# Side-chain replacements in a nanobody against a fungal ubiquitin-like protein

An acidic surface interspersed with nonpolar side chains poses a double problem: a binder must cover the hydrophobic groups while compensating any carboxylates that it takes out of water. The site examined here, on a ubiquitin-like domain-containing protein from Agaricomycetes, was of this kind. All structures and outcomes below were predicted by a model, and none was measured.

Target sequence: MGVGEEGEDIKPKLNVNIEYEGQICTMKLKSVTPFAKVFQAAEKRFNKEPGTLKFLFEGQRLRAEMTPAEVAMEDGDTIDAHLEQLGGAHCGQSMAST

Starting nanobody sequence: QVQLQESGGGLVQAGGSLRLSCTTSGFKLSRRNLSWFRQAPGEEREFVGAIRGRDGSTDYADSVKGRFTISRDNAKNTFYLQMNSLKTEDTAVYYCAAAFVLSLNTPGEGYYDYWGQGTQVTVSS

Backbone model:
């Protein structure tokens, strides 16, 4: 019963992959966790400012308030991350070369 | 590359039966809310029925209750509309649809994100 202790996982947790420009990051989350946390973590992992990535699952854009449970996401599923369609300055980012 | 494809439409006499199939690809059929809609010439698209992915519960328009049954076969990525006791009023193009979000909100057509191209069902008197 300890706070912050790792107990065995009784609740369904999902391994969710986020793919960005050939890079893959895996996150473990509960199916009721809003994608806002996933977006935040992915932006930090891929070194992107908030709001610069869009996230797709099975051809549909995910919104921050949605959850894996609400979109029928299962263990091992992949979210495709892409840069937002830009009309402003966006330069210098190469595929992990820098 | 999500795709839905209807099949099994055709001409049938009133009182007869017909089974439509919707074959899906690009998403896992299980756990998704799935629906059939229909549209007669000059009319709006009308909800026929749905099967919920989470618990398999079904809902049907009053006009088809007791005559139509939705089922699915997850191994074949296919779901079905069994139509019995057909009436001339059932003549329409039938569309299968699937939802991205699993909410139990209204089953109006705006809820569904993936659509087939339709199959014609004609019921002759």
């Amino acid at each position: 019963m300890g706070v912050g202790e790792e107990g065995e996982d009784i609740k369904p947790k999902l391994n969710v992959n986020i793919e960005y420009e050939g890079q893959i990051c895996t996150m473990k989350l509960k199916s009721v966790t809003p994608f806002a946390k996933v977006f935040q973590a992915a932006e930090k992992r891929f070194n992107k400012e908030p709001g610069t990535l869009k996230f797709l699952f099975e051809g549909q854009r995910l919104r921050a308030e949605m959850t894996p449970a609400e979109v029928a996401m299962e263990d091992g599923d992949t979210i495709d991350a892409h840069l937002e369609q830009l009309g402003g300055a966006h330069c210098g980012q190469s595929m992990a070369s820098t | 590359q999500v795709q839905l494809q209807e099949s099994g439409g055709g001409l049938v006499q009133a009182g007869g039966s017909l089974r439509l199939s919707c074959t899906t690809s690009g998403f896992k059929l299980s756990r998704r809310n799935l629906s059939w809609f229909r549209q007669a010439p000059g009319e709006e698209r009308e909800f026929v029925g749905a099967i919920r992915g989470r618990d398999g519960s079904t809902d049907y328009a009053d006009s088809v209750k007791g005559r139509f049954t939705i089922s699915r076969d997850n191994a074949k990525n296919t779901f079905y509309l069994q139509m019995n006791s057909l009436k001339t009023e059932d003549t329409a193009v039938y569309y299968c649809a699937a939802a991205f979000v699993l909410s139990l909100n209204t089953p109006g057509e705006g809820y569904y994100d993936y659509w087939g191209q339709g199959t014609q069902v004609t019921v002759s008197s």

Residues were numbered sequentially along each chain, without an antibody numbering scheme. In the nanobody's first binding loop, CDR1, Lys28 formed salt bridges with target Glu74 and Asp77, Arg31 with target Glu74, and Arg32 with target Glu58. In CDR3, Phe100 lay against target Phe57, Gln60, Leu62, Met66 and Val71, while Leu102 and Tyr114 hydrogen-bonded to the target's backbone. Each candidate was made by replacing nanobody residues in the baseline, the best design up to that point, and was compared with it.

## The CDR1 charges and the nonpolar patch

Lys28→His with Phe100→Ser was predicted to be highly detrimental to binding relative to the baseline. The candidate could not be placed reliably on the target. Histidine is mostly uncharged and serine is small and polar, so both the CDR1 salt bridges and the CDR3 packing may have suffered.

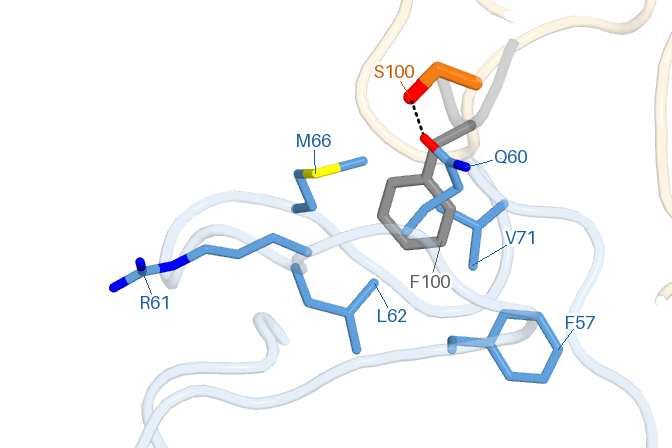
Phe100→Ser, with the old side chain in gray, the new one in orange, and target residues including Phe57, Leu62 and Val71 in blue. Here and below, any dashes link polar atoms that lie close in one sampled model; the description keeps to bonds found in a majority of the models.

For the Lys28→His and Arg32→Phe candidate, predicted binding deteriorated sharply. No dependable arrangement of the complex emerged. Arg32 had paired with target Glu58 and hydrogen-bonded to the backbone of target Val71, and a phenyl ring can do neither. Loss of positive charge at both positions was a plausible cause.

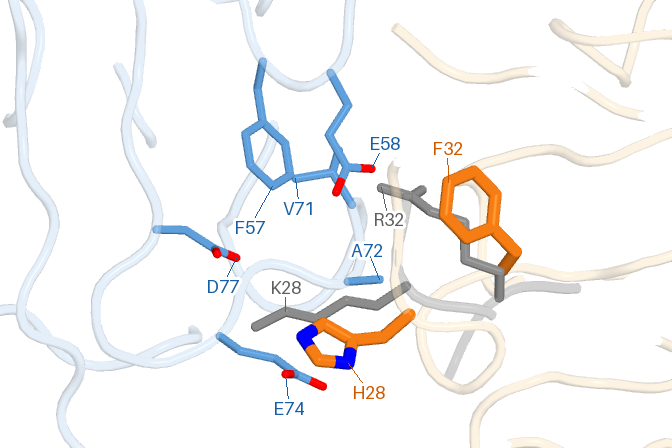
Lys28→His and Arg32→Phe, overlaid on the earlier design's pose, with target Glu58, Val71, Glu74 and Asp77.

Relative to the baseline, Arg32→Gln with Phe100→Tyr seemed in the model to strongly disfavor complex formation. The new contacts could not be established. Glutamine keeps hydrogen-bonding ability but lacks the charge that suited target Glu58, while tyrosine would bring a hydroxyl to a largely nonpolar patch. Either could have been responsible.

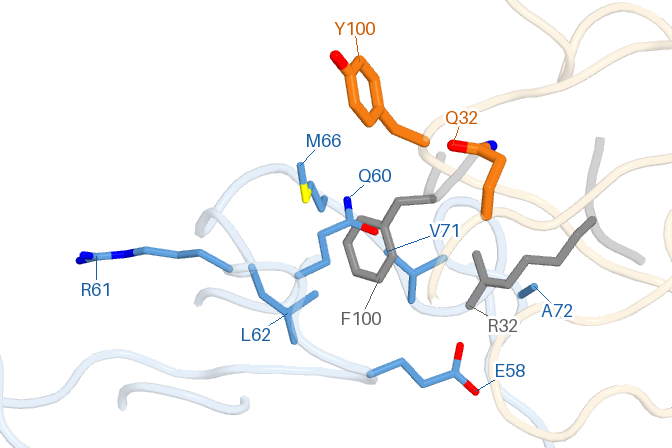
Arg32→Gln and Phe100→Tyr, with target Glu58, Gln60, Leu62 and Val71.

Arg54→Tyr with Leu102→Tyr gave a much worse predicted binder. Arg54, in CDR2, had only grazed target Ala69, whereas Leu102 had rested against target Glu70 and Ala72 and shared a backbone hydrogen bond with Glu70. A bulkier ring might have disturbed that close approach, but the candidate's placement was too uncertain to tell.

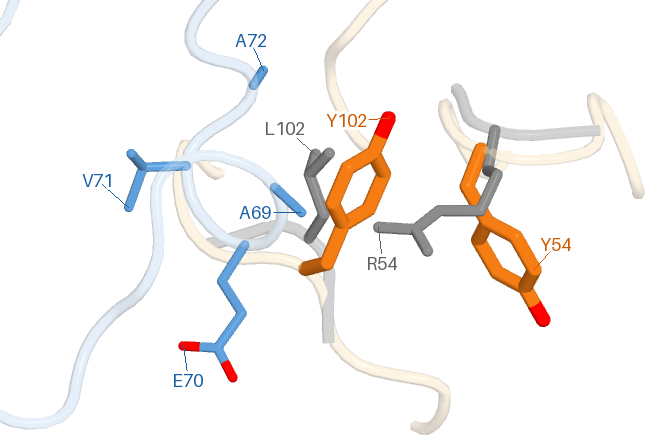
Arg54→Tyr and Leu102→Tyr, superimposed on the earlier design's pose, with target Ala69, Glu70 and Ala72.

## CDR3 and the neighboring arginines

With Gly108→Asn, in CDR3, predicted binding moved upward, and this candidate became the baseline. Neither residue made a steady contact with the target. Elsewhere, binder Arg31 gained a salt bridge to target Glu58, along with packing against target Ala72 and a hydrogen bond to its backbone. Replacing a flexible glycine may have adjusted how the loops met the site.

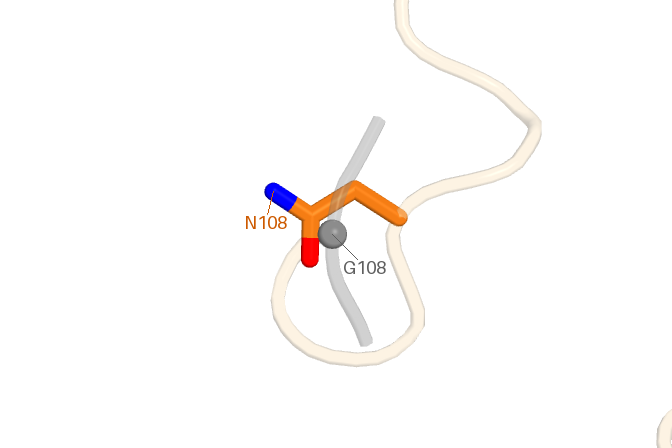
Gly108→Asn, with no target residue near enough to be drawn.

Phe100→Ile with Leu102→Asn was expected to be very harmful to binding. No reliable complex was obtained. Branched isoleucine may have fitted poorly where the flat ring had met target Phe57 and Leu62. Asparagine could in principle keep the backbone bond to target Glu70, but would offer target Ala72 a polar neighbor in place of leucine.

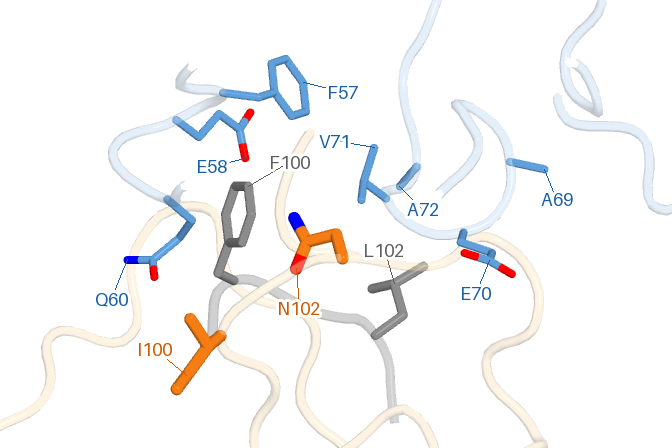
Phe100→Ile and Leu102→Asn, with target Phe57, Gln60, Glu70 and Ala72.

For the Arg31→Leu and Arg32→Lys candidate, modelled binding fell steeply. Its position on the target was unresolved. Leucine could not reproduce the salt bridges from Arg31 to target Glu58, Glu74 and Asp77, and lysine, although positive, offers fewer hydrogen-bond donors than arginine. The effects of these CDR1 replacements could not be separated.

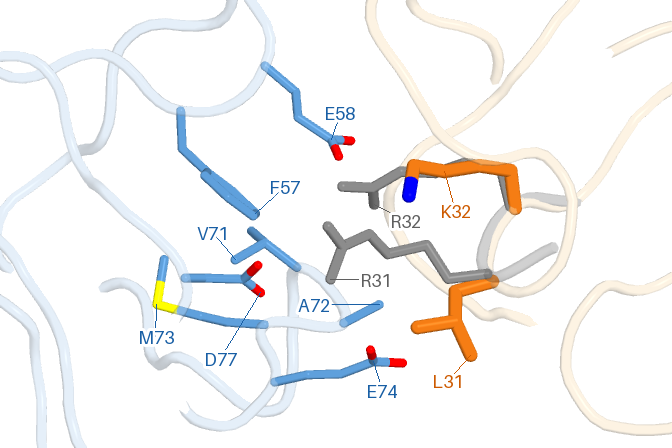
Arg31→Leu and Arg32→Lys, overlaid on the earlier design's pose, with target Glu58, Ala72, Glu74 and Asp77.

## Loop positions outside the contact surface

Relative to the baseline, Leu104→Glu with Pro107→Gly was computed to favor complex formation, and both were carried forward alongside Asn108. Neither CDR3 position touched the target consistently before or after, so contacts did not explain the gain. Removing proline's backbone constraint or exchanging a nonpolar side chain for a charged one may have altered the loop's preferred shape.

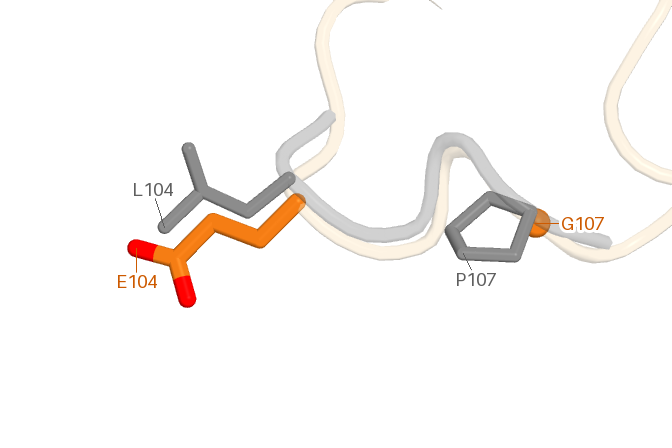
Leu104→Glu and Pro107→Gly, with no target residue within drawing range.

Asp55→Ser gave essentially no change in predicted binding and was not retained. Removing a negative charge might seem useful against an acidic site, but neither aspartate nor serine at this CDR2 position engaged the target steadily.

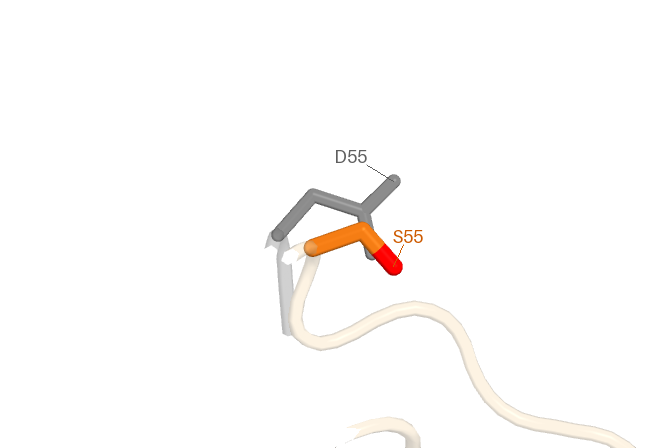
Asp55→Ser, with no target residue close enough to show.

With Arg52→Ser, also in CDR2, predicted binding moved sharply downward. Neither side chain had a lasting target contact, which left the loss without a direct explanation. The arginine may have supported neighboring loops or contributed long-range attraction to the acidic surface.

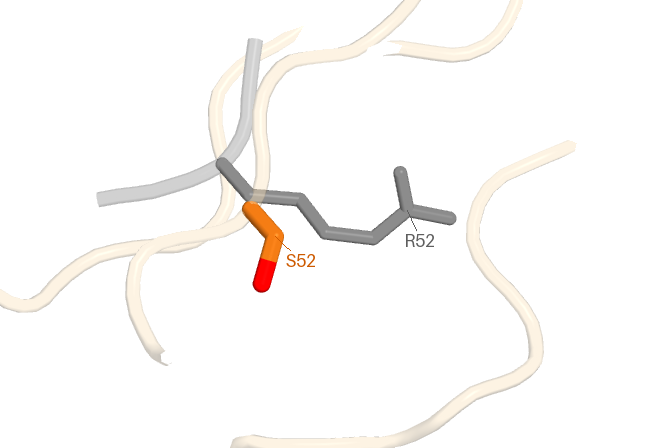
Arg52→Ser, with the target too distant to be drawn.

Leu34→Met with Asp55→Ser was predicted to be roughly neutral for binding, and the baseline was kept. Both positions remained without steady target contacts. Since Asp55→Ser alone had changed little, the exchange of similarly sized nonpolar residues at position 34 in CDR1 appeared to be tolerated too.

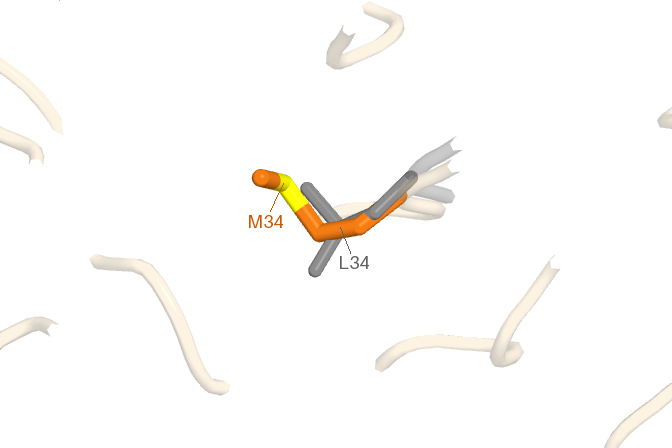
Leu34→Met, with no target residue near enough to appear.

## The CDR1 and CDR3 loops around target Phe57 and Glu58

For the Phe100→Leu and Val101→Arg candidate, computed binding deteriorated greatly. Leu100 still met target Gln60 and Val71 but no longer reached Phe57 or Leu62. Its CDR3 neighbor Val101 had only brushed the target, whereas Arg101 lay against target Met66 and formed a salt bridge with Glu70. These additions may have failed to offset the lost aromatic packing, or the arginine may have carried its own cost.

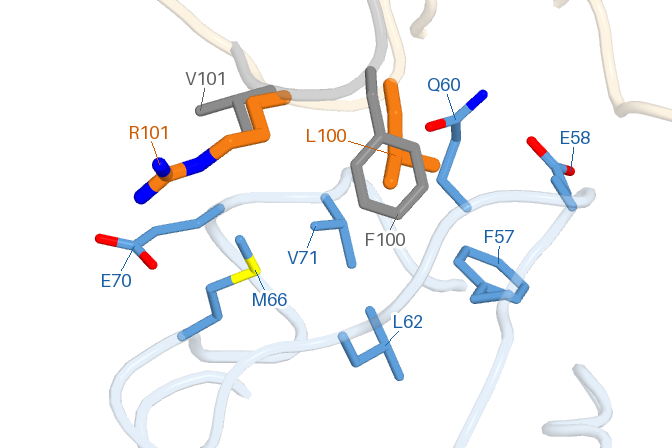
Phe100→Leu and Val101→Arg, with target Phe57, Leu62, Met66 and Glu70.

Relative to the baseline, Arg31→Lys appeared in the model to strongly disfavor complex formation. Lysine lay against target Ala72 and Glu74 but lost the salt bridges to Glu58 and Asp77 and the hydrogen bond to the Ala72 backbone. Target Glu58 also lost its packing with binder Phe27 and its hydrogen bond with the backbone of binder Lys28. Because charge was conserved, this single replacement suggested that arginine's reach and broad guanidinium group were what mattered.

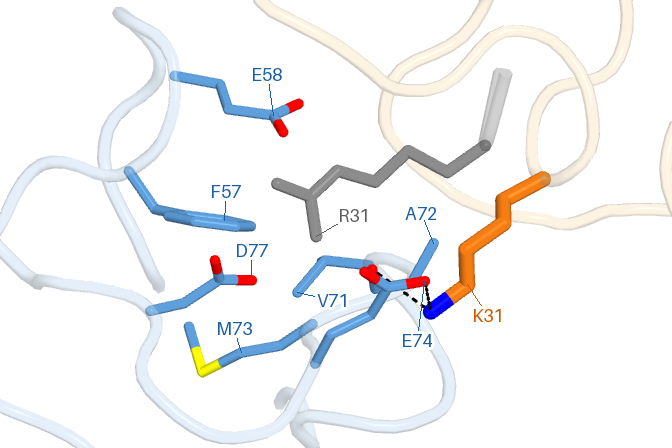
Arg31→Lys, with target Glu58, Ala72, Glu74 and Asp77.

Phe100→Met with Tyr114→Trp produced a far worse predicted binder. Like leucine, methionine kept contact with target Gln60 and Val71 but lost Phe57 and Leu62. Further along CDR3, tryptophan still touched target Gln60 but lacked tyrosine's hydrogen bond to the Glu58 backbone. Nonpolar bulk alone seemed insufficient, although the loss could not be assigned to either replacement.

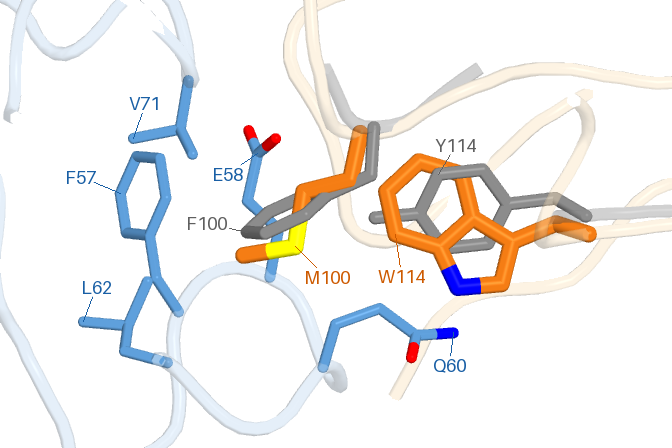
Phe100→Met and Tyr114→Trp, with target Phe57, Glu58, Gln60 and Leu62.

With Ala99→Gln and Thr106→Ile, the direction of predicted binding was upward, and both entered the baseline. Neither CDR3 position held a steady target contact in either form. An indirect effect on the loop presenting Phe100 and Leu102 was possible, but the contacts offered no explanation.

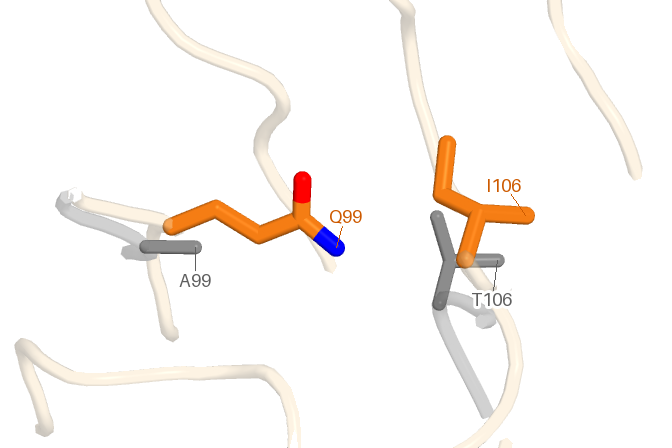
Ala99→Gln and Thr106→Ile, with no target residue close enough to include.

Phe27→Thr with Arg31→Asn, both in CDR1, was predicted to be severely detrimental to binding. Thr27 hydrogen-bonded to target Glu58 where the ring had packed, and binder Val2 now touched that glutamate. Asn31 made only a hydrogen bond to target Glu74 in place of arginine's network. Binder Lys28 lost its backbone bond to target Glu58, and binder Leu102 lost contact with target Ala72. Short, neutral side chains probably could not compensate for the missing salt bridges and packing.

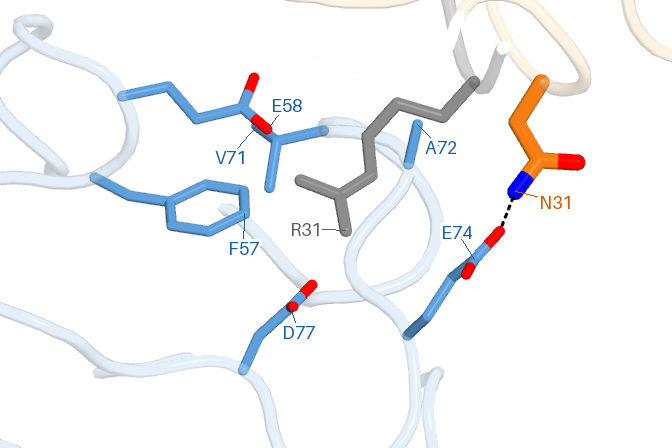
Arg31→Asn, with target Glu58, Ala72, Glu74 and Asp77.

## The interface as a whole

The best design combined Ala99→Gln, Leu104→Glu, Thr106→Ile, Pro107→Gly and Gly108→Asn. Its predicted binding was far better than that of the starting nanobody, and its interface was modelled with moderate confidence.

Final nanobody sequence: QVQLQESGGGLVQAGGSLRLSCTTSGFKLSRRNLSWFRQAPGEEREFVGAIRGRDGSTDYADSVKGRFTISRDNAKNTFYLQMNSLKTEDTAVYYCAAQFVLSENIGNEGYYDYWGQGTQVTVSS

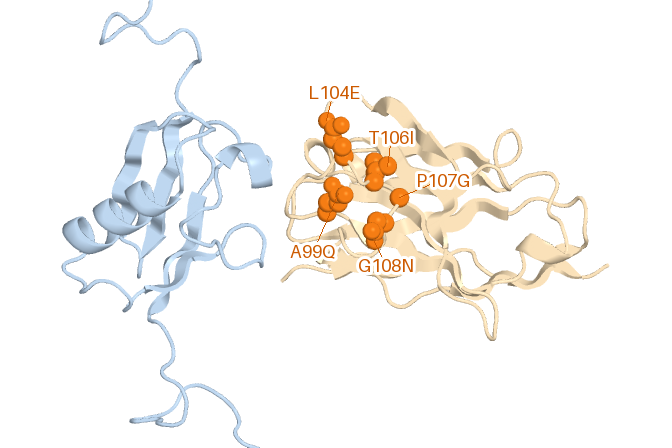
The final complex, with the target in pale blue, the binder in pale orange, and side chains that differ from the start as orange spheres.

The predictions favored a binder that met target Glu58, Glu74 and Asp77 with positive CDR1 side chains. The evidence was clearest for Arg31, where even lysine was inadequate. They also favored Phe100 over the patch around target Phe57 and Leu62, supported by basic Lys28 and Arg32, nonpolar Phe27 and Leu102, and hydrogen-bonding Tyr114, although each of these was replaced only together with another residue.

The changes to avoid, on these predictions, were removing CDR1 charge, exchanging the Phe100 ring, and replacing Arg52 with serine despite its lack of steady contacts. The favored route was to preserve the contacting side chains and vary the CDR3 positions that did not steadily touch the target.